Biochemist: The target is a bacterial DUF4259 domain-containing protein: MGAWRYKALESDDGFDTINYIEDYIEDNYSSSDKFQLDLGKLIQRLQDIGALGKSFDDIDFYYDNTAMALVELFFIFKDDGYLHYGNGNEIQEGLKLRLTEFKGDKLALGFLLRYMQDMINEVPDEDGERESVELWRDSNCFEEWKEHLNMLAKRLEQELK

The starting nanobody, numbered sequentially: EVQLVESGGGLVQAGGSLRLSCAASGFSIRGGSAYWYRQAPGKEREWVAAIRSGGRTKYADSVKGRFTISRDNSKNTVYLQMNSLKPEDTAVYYCNVRRISDEGYTHKYWGQGTQVTVSS

The two are predicted to dock like this:
């Protein structure tokens, strides 16, 4: 039960992340009957197209949301054995049999954990408060957003052990 | 209906000024962040300026000192004052607003853009 309304994948920016990942799959695996995804390669692709920052000092709401969405997708696969997002689509249905594994090495998991920790710890940008923190603090759902981040961070820490 | 509508674009001589407006309807900009982006023909869209819900502003280096972003929450409108315009500022300018709804959903809204043309 429990679409979390604070989830990055249920946001307008989360749909962008989904589209970028679908484009990556099409670009690299369109002729593959079976394939695997790698968090490190997805992180690099997202950085290359400007959907994720190149350093942790490059702070933007969009990058924070992209990082959260990627972590959410990783654990969706980990939990359920296939990717699912939104209301489903034909591409998503085709992936169920084709995507056999979604891997993350310690470097990739650590990178995403740092993003979650920086939001949790409210690490500021160079000119002041982190944008994601400011927007969520102005909402009625700041504590729920923080709780979701803490859950994602805890799961990443478990994967790193 | 939810909309952002930009206005105030046009043709101006280099060194001139323009003021862009971005009027929101169907939602409130209060509590949200607002941004201006621009896209010149054949180029990627680039960020120009941002104003946070609390009023803090940021600018791309290429426009710092010449452009000023502002907001008037009572008029539900975001502005971009553009001074000392250069031919390099020629682009379609887009307004963007990010807001967290009362239900906890992240929304972003885009306008359709307004053309700014700076002649030498």
């Amino acid at each position: 039960m429990g679409a979390w309304r604070y989830k990055a994948l249920e946001s307008d920016d989360g749909f962008d992340t989904i589209n970028y990942i679908e484009d990556y799959i099409e670009d690299n695996y369109s002729s593959s009957d079976k394939f695997q995804l790698d968090l490190g390669k997805l992180i690099q692709r997202l950085q290359d197209i400007g959907a994720l920052g190149k350093s942790f000092d490059d702070i933007d709401f969009y990058y924070d949301n992209t990082a959260m969405a990627l972590v959410e997708l990783f654990f969706i696969f980990k939990d359920d054995g296939y990717l699912h997002y939104g209301n489903g689509n034909e591409i998503q249905e085709g992936l169920k049999l084709r995507l056999t594994e979604f891997k993350g090495d310690k470097l990739a998991l650590g990178f995403l954990l740092r993003y979650m920790q920086d939001m949790i710890n409210e690490v500021p940008d160079e000119d002041g408060e982190r944008e994601s923190v400011e927007l969520w603090r102005d909402s009625n759902c700041f504590e729920e957003w923080k709780e979701h981040l803490n859950m994602l961070a805890k799961r990443l820490e478990q994967e790193l052990k | 209906e939810v909309q952002l509508v930009e206005s105030g674009g046009g043709l101006v001589q280099a060194g001139g000024s323009l003021r862009l407006s971005c009027a929101a309807s169907g939602f409130s900009i209060r509590g949200g962040s607002a941004y201006w982006y621009r896209q010149a023909p054949g180029k990627e869209r680039e960020w120009v300026a941002a104003i946070r819900s609390g009023g803090r502003t940021k600018y791309a280096d290429s426009v710092k000192g010449r452009f000023t972003i502002s907001r008037d929450n009572s008029k539900n409108t975001v502005y971009l004052q553009m001074n000392s315009l250069k031919p390099e500022d020629t682009a379609v300018y887009y307004c963007n607003v990010r807001r967290i709804s009362d239900e906890g959903y992240t929304h972003k809204y885009w306008g359709q853009g307004t053309q700014v043309t700076v002649s030498s």

Structural biologist: All structures and binding changes here come from a computational model assessing predicted interfaces, not from measurements.

Biochemist: The first mutant is S33R with R52S. The nanobody's Ser33 grazes the target's Glu131 and Leu135, while Arg52 packs on Glu131 and salt-bridges Asp125 and Glu134. Gain, loss or no change?

Structural biologist: A predicted loss, with no reliable binding pose. Serine may be too short to cover Glu131, or the new arginine may crowd the interface.

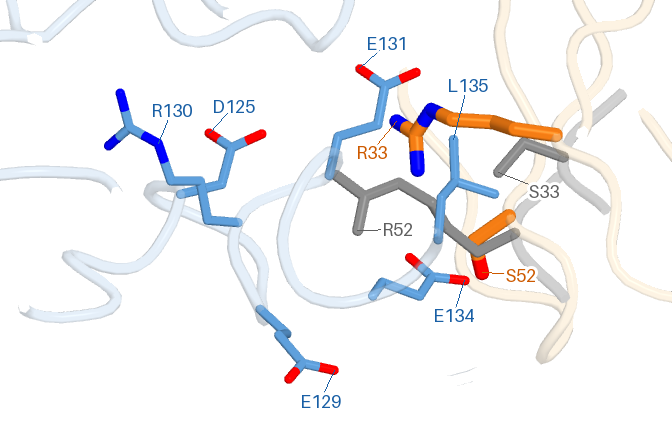
R52S and S33R near target Asp125, Glu131, Glu134 and Leu135, with old side chains gray, new ones orange and target residues blue. Only one of the repeated predictions is pictured each time, with dashes for its possible hydrogen bonds; a bond that most other predictions lack is treated as absent in the text.

Biochemist: In CDR3, Thr106 packs on the target's Ser11 and Phe61, and Lys108 salt-bridges its Asp13 and Asp16. Do T106E and K108R improve binding?

Structural biologist: Yes, in the prediction, and this becomes the baseline. Arg108 keeps both bridges. Glu106 keeps the packing and adds a hydrogen bond to the target's Asn65, which may outweigh sitting near the like-charged Asp13. Either mutation could be responsible.

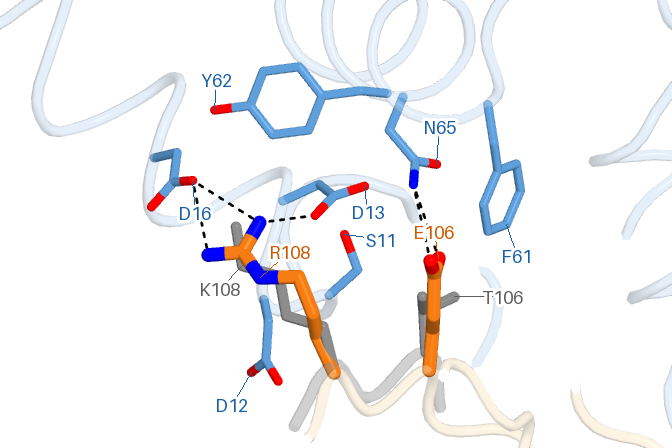
T106E and K108R with target Ser11, Asp13, Asp16, Phe61 and Asn65.

Biochemist: Gly32 in CDR1 brushes the target's Leu135, and Gly104 in CDR3 its Arg5, Tyr6, Trp136 and Cys141. After G32R and G104R, how well does the nanobody bind?

Structural biologist: Probably far less well, and no convincing pose emerges. Two long side chains may not fit where there were none, and Arg104 could repel the target's Arg5.

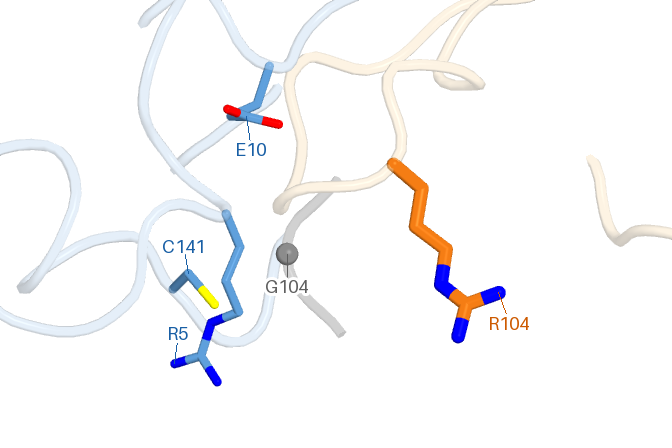
G104R laid onto the baseline pose, near target Arg5, Glu10 and Cys141.

Biochemist: Does binding get worse or better with G32E and R52N? That changes the glycine by the target's Leu135 and the arginine bridging its Asp125 and Glu134.

Structural biologist: Much worse, most likely, again without a trustworthy pose. Adding negative charge and shortening residue 52 may both suit this acidic patch poorly.

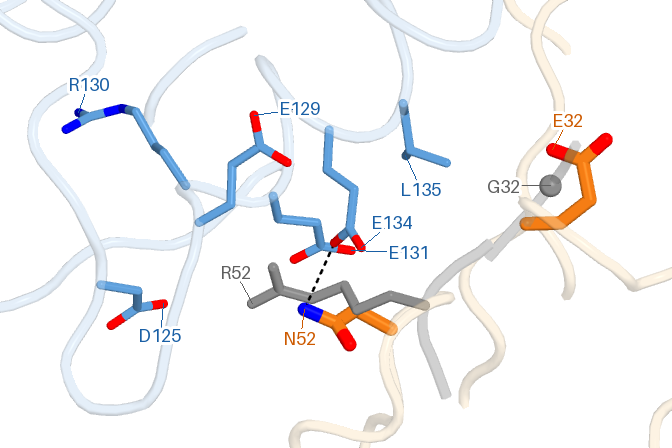
R52N and G32E near target Asp125, Glu131, Glu134 and Leu135.

Biochemist: How's binding affected by G31N and G104E? Gly31 lies lightly against the target's Leu135 and Asp138, and Gly104 against the Arg5 and Cys141 patch.

Structural biologist: Negatively, the model says. Asn31 stays marginal, while Glu104 packs on the target's Arg5, Asn140 and Cys141. Salt bridges shift elsewhere, and the nanobody's Glu106 loses its bond to Asn65. Perhaps fitting the long glutamate displaces the loop.

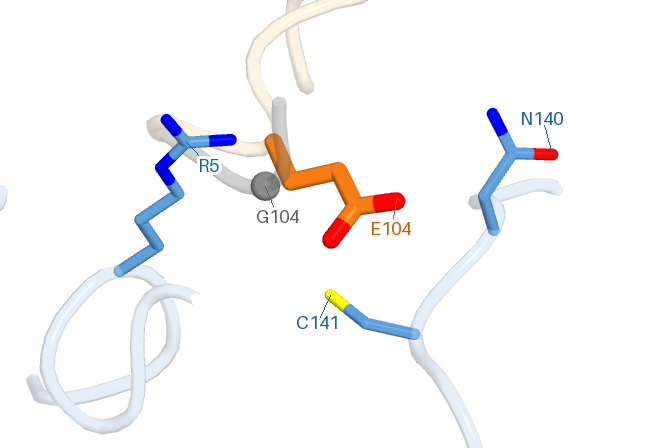
G104E with target Arg5, Asn140 and Cys141.

Biochemist: Tyr35 hydrogen-bonds to the target's Glu131, and Ile100 packs on its Leu135, Trp136 and Ser139. Gain, loss or no change from Y35V and I100L?

Structural biologist: A large predicted loss, leaving the pose uncertain. Valine cannot make that hydrogen bond, and leucine branches differently from isoleucine, which could spoil a close hydrophobic fit.

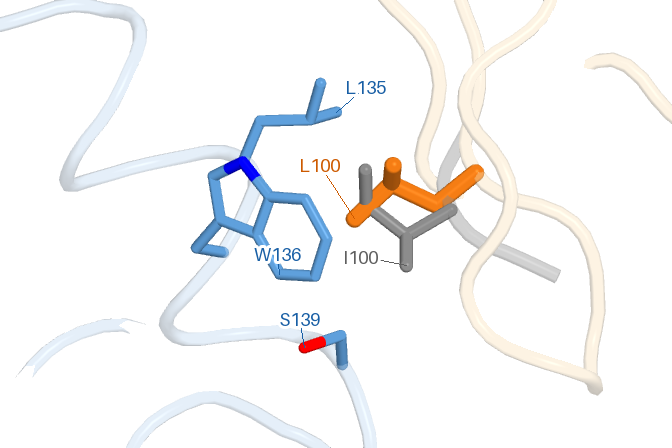
I100L near target Leu135, Trp136 and Ser139.

Biochemist: Do R52N and I100F improve binding? They replace the arginine lying on the target's Glu131 and the isoleucine on its Leu135 and Trp136.

Structural biologist: No, predicted binding gets worse, with no dependable pose. The ring may be too bulky, but Asn52 also appeared in an earlier weaker mutant, so I can't single out Phe100.

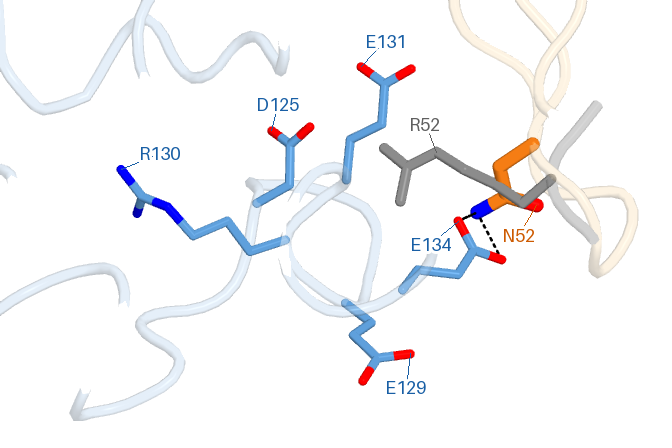
R52N near target Asp125, Glu129, Glu131 and Glu134.

Biochemist: Tyr35 bonds to the target's Glu131, and Tyr105 rests on its Trp4 and Arg5. After Y35H and Y105F, how well does it bind?

Structural biologist: Probably about as well as before, so the baseline stays. His35 preserves the hydrogen bond, and Phe105 packs on the target's Arg5 and Glu10. Both rings seem adequate substitutes.

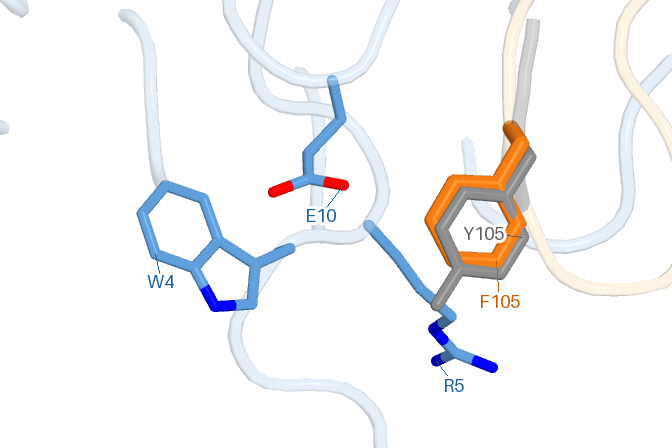
Y105F with target Trp4, Arg5 and Glu10.

Biochemist: Arg98 salt-bridges the target's Asp13 and packs on Phe61, while Glu103's backbone bonds to its Arg5. Worse or better with R98V and E103D?

Structural biologist: Much better, most likely, and both join the baseline. Val98 keeps the Phe61 contact without the bridge, and Asp103 hardly touches the target. The nanobody's Asp102 and Glu106 gain hydrogen bonds to Asn140 and Ser11 respectively, though Arg108 loses its Asp16 bridge. A compact hydrophobe may suit Phe61 and let CDR3 settle, but the two mutations aren't separated.

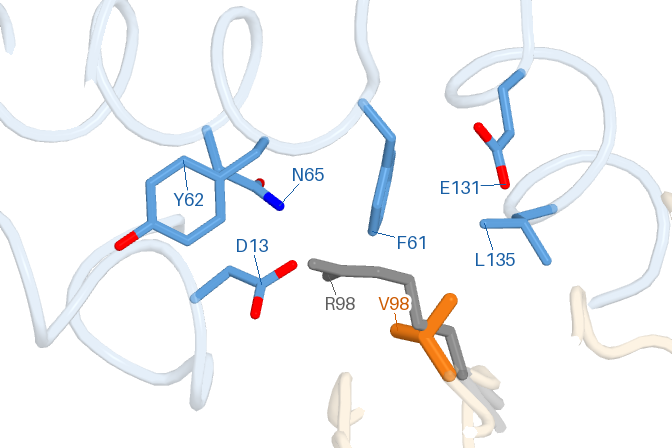
R98V with target Asp13, Phe61 and Tyr62.

Biochemist: Glu106 now hydrogen-bonds along the target's Ser11 to Asp13, and Arg108 binds its Asp12 and Asp13. How's binding affected by E106L and R108Y?

Structural biologist: Very negatively, by prediction. Leu106 packs only on the target's Phe61, while Tyr108 moves to Phe61 and Tyr62 and bonds to Asn65. The new packing apparently can't replace the polar network.

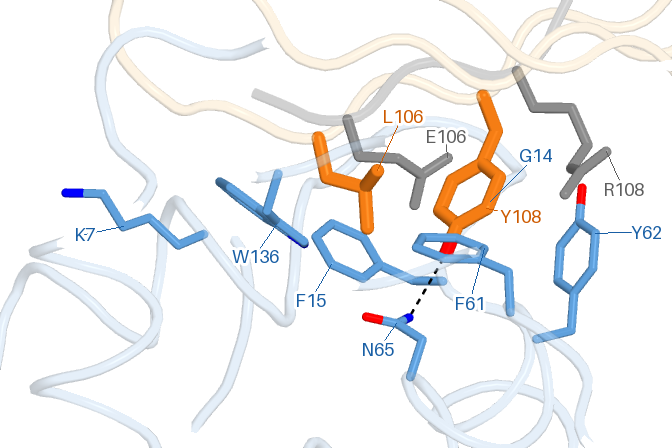
E106L and R108Y with target Phe61, Tyr62 and Asn65.

Biochemist: Ser53 in CDR2 hydrogen-bonds to the target's Glu134 and Asp138, and Asp102's backbone to its Asn140. Gain, loss or no change from S53H and D102Q?

Structural biologist: A large computed loss. His53 keeps only Glu134, while Gln102 adds bonds to Asp138 and Asn140. However, the nanobody's Gly54, Ile100 and Gly104 each lose a target contact, so the larger side chains may push their neighbours out of place.

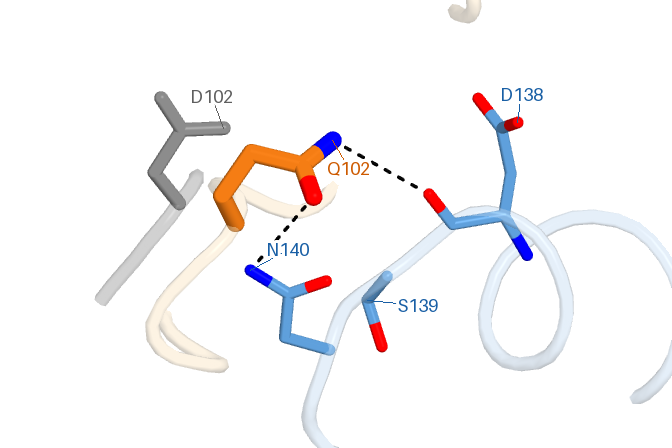
D102Q with target Asp138, Ser139 and Asn140.

Biochemist: Do G32A and R52Y improve binding? Gly32 skims the target's Leu135, and Arg52 now bridges its Asp125, Glu131 and Glu134.

Structural biologist: No, they're predicted to be roughly neutral, and aren't kept. Ala32 remains peripheral. Tyr52 gives up the bridges but still packs on Glu131, and the nanobody's Lys58 picks up Asp125. That suggests size matters more than charge at 52.

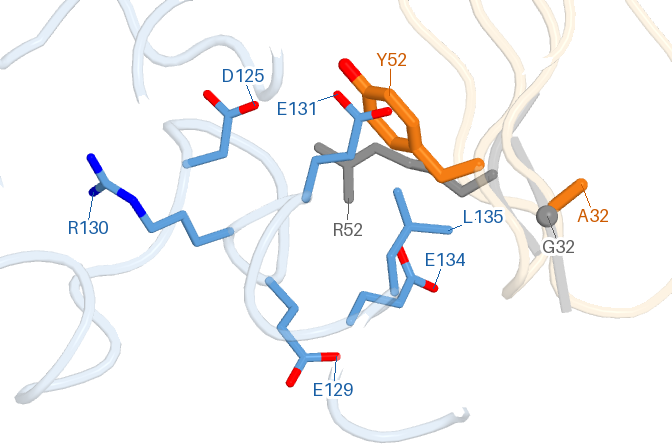
R52Y and G32A with target Asp125, Glu131, Glu134 and Leu135.

Biochemist: Take R52Y, replacing that bridging arginine, with G104D, where the glycine has a backbone bond to the target's Tyr6. How well does it bind?

Structural biologist: Probably better than before, making this the baseline. Tyr52 behaves as it just did. Asp104 trades Tyr6 for a bond to the target's Asn140 backbone and packing on Asn140 and Cys141, while the nanobody's Tyr105 gains contacts with Ser11 and Asp12. Since R52Y was neutral alongside G32A, I suspect Asp104, which may fit where the longer glutamate didn't.

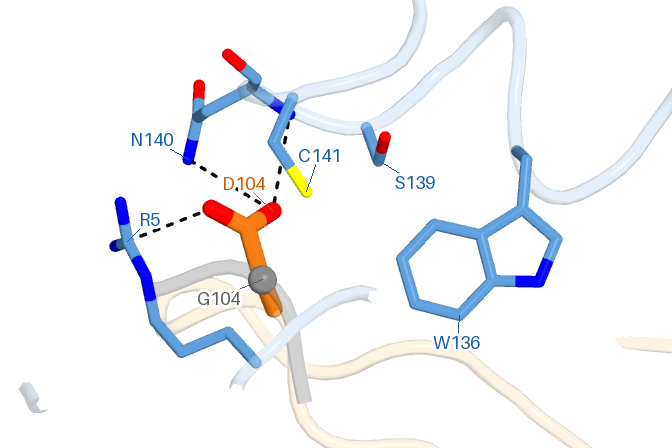
G104D with target Arg5, Asn140 and Cys141.

Biochemist: Gly31 grazes the target's Leu135, and Gly54's backbone bonds to its Glu134. Worse or better with G31N and G54S?

Structural biologist: Most likely neither, so the baseline stands. Asn31 adds no real contact. Ser54 makes an extra bond to Glu134, perhaps worth little because that carboxylate already has partners.

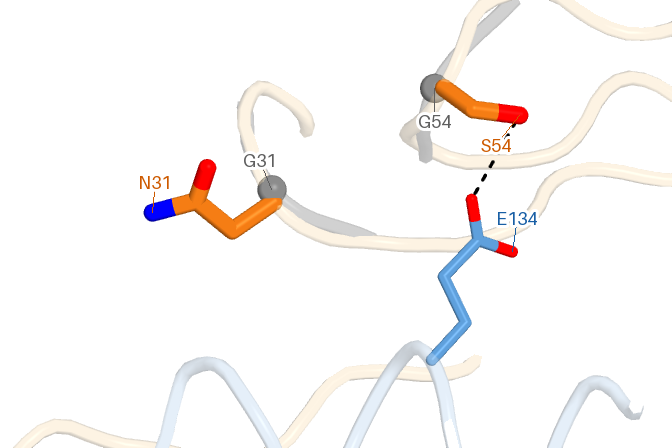
G54S and G31N, with target Glu134.

Biochemist: Tyr35 now only brushes the target's Glu131, while Tyr52 packs on it. How's binding affected by Y35M and the reversion Y52R?

Structural biologist: Negatively, in the model. Arg52 regains its bridges to the target's Asp125 and Glu134, but Met35 has no steady contact and the nanobody's Gly54 lets go of Glu134. The ring at 35 may help support the interface, though the reversion could also contribute.

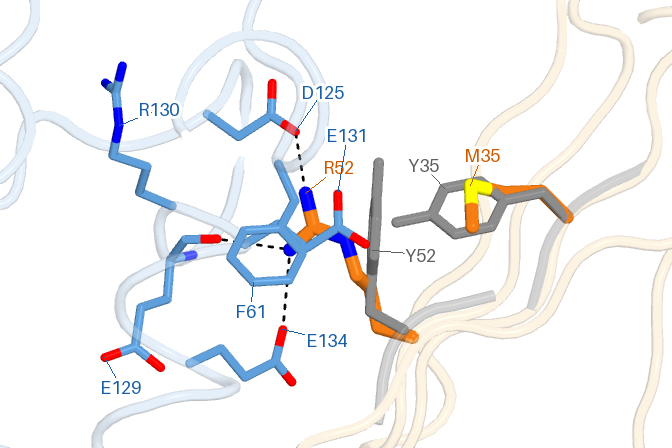
Y52R and Y35M with target Asp125, Glu131 and Glu134.

Biochemist: Gain, loss or no change from G32A and G54S, at the glycines that skim the target's Leu135 and bond to its Glu134?

Structural biologist: No predicted change, and neither is kept. Ala32 still hardly reaches Leu135, and Ser54 again adds its Glu134 bond. Small side chains seem tolerated at both sites without helping.

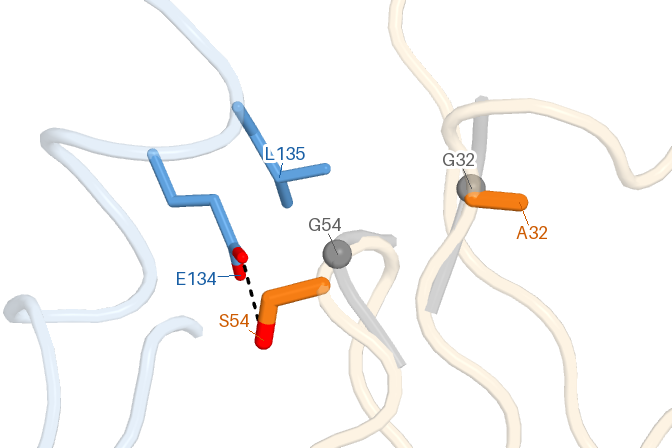
G54S and G32A with target Glu134 and Leu135.

Biochemist: Do Y35N and S53G improve binding? Tyr35 lightly touches the target's Glu131, and Ser53 hydrogen-bonds to its Glu134.

Structural biologist: No, binding is expected to worsen. Asn35 remains marginal, and Gly53 loses the hydrogen bond. The missing hydroxyl at 53 or the missing ring at 35 could explain it.

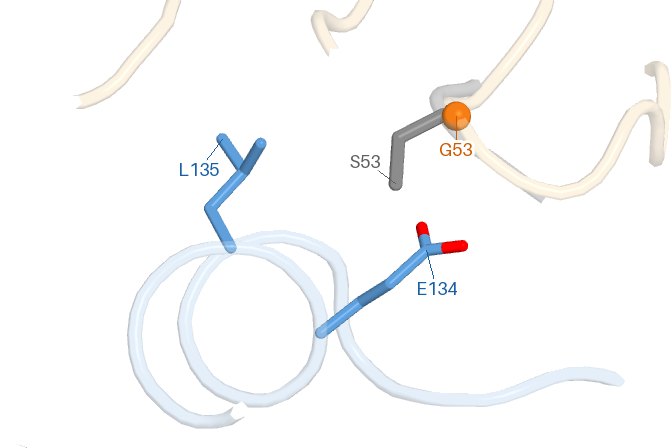
S53G with target Glu134 and Leu135.

Biochemist: Asp103 grazes the target's Met1 and Arg5, while Arg108 bonds to its Asp12, bridges Asp13 and packs on Tyr62. After D103F and R108E, how well does it bind?

Structural biologist: Probably far less well, with no credible pose. Glu108 would face two target aspartates with the same charge, a likely penalty, though Phe103 may also disturb the loop.

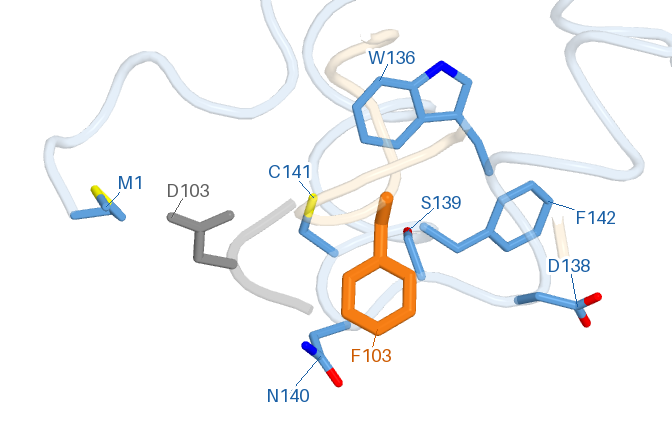
D103F laid onto the baseline pose, near target Met1, Trp136, Asn140 and Cys141.

Biochemist: Which design comes out best overall?

Structural biologist: The baseline carrying R52Y, R98V, E103D, G104D, T106E and K108R. It has a confidently modelled interface and is predicted to bind far better than the start: EVQLVESGGGLVQAGGSLRLSCAASGFSIRGGSAYWYRQAPGKEREWVAAIYSGGRTKYADSVKGRFTISRDNSKNTVYLQMNSLKPEDTAVYYCNVVRISDDDYEHRYWGQGTQVTVSS

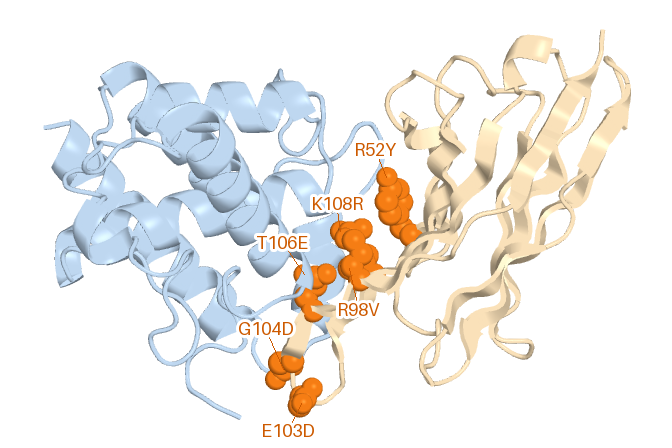
The final complex, target pale blue and nanobody pale orange, with side chains that differ from the start as orange spheres.

Biochemist: So what does this target want from a binder?

Structural biologist: The predictions favor a closely fitted CDR3, with compact hydrophobes at 98, on the target's Phe61, and at 100, where isoleucine meets Leu135 and Trp136. They favor short aspartates at 102 to 104, near its Asn140 and Cys141, and an aromatic ring at 105. Glu106 and a positive residue at 108 hold the target's Ser11 to Asp13 stretch.

Facing the target's Glu131 and Glu134, they favor a ring at 35, tyrosine or arginine at 52, and small residues at 53 and 54, with Ser53's hydroxyl retained. The nanobody's Arg56 and Lys58 supply positive charge for the target's Asp125.

They disfavor long side chains at 32 and 104, short ones at 52, replacing Ile100, and losing the charge at 108, although these lessons all rest on paired mutations. Even on this acidic target, fit appears to matter more than extra salt bridges.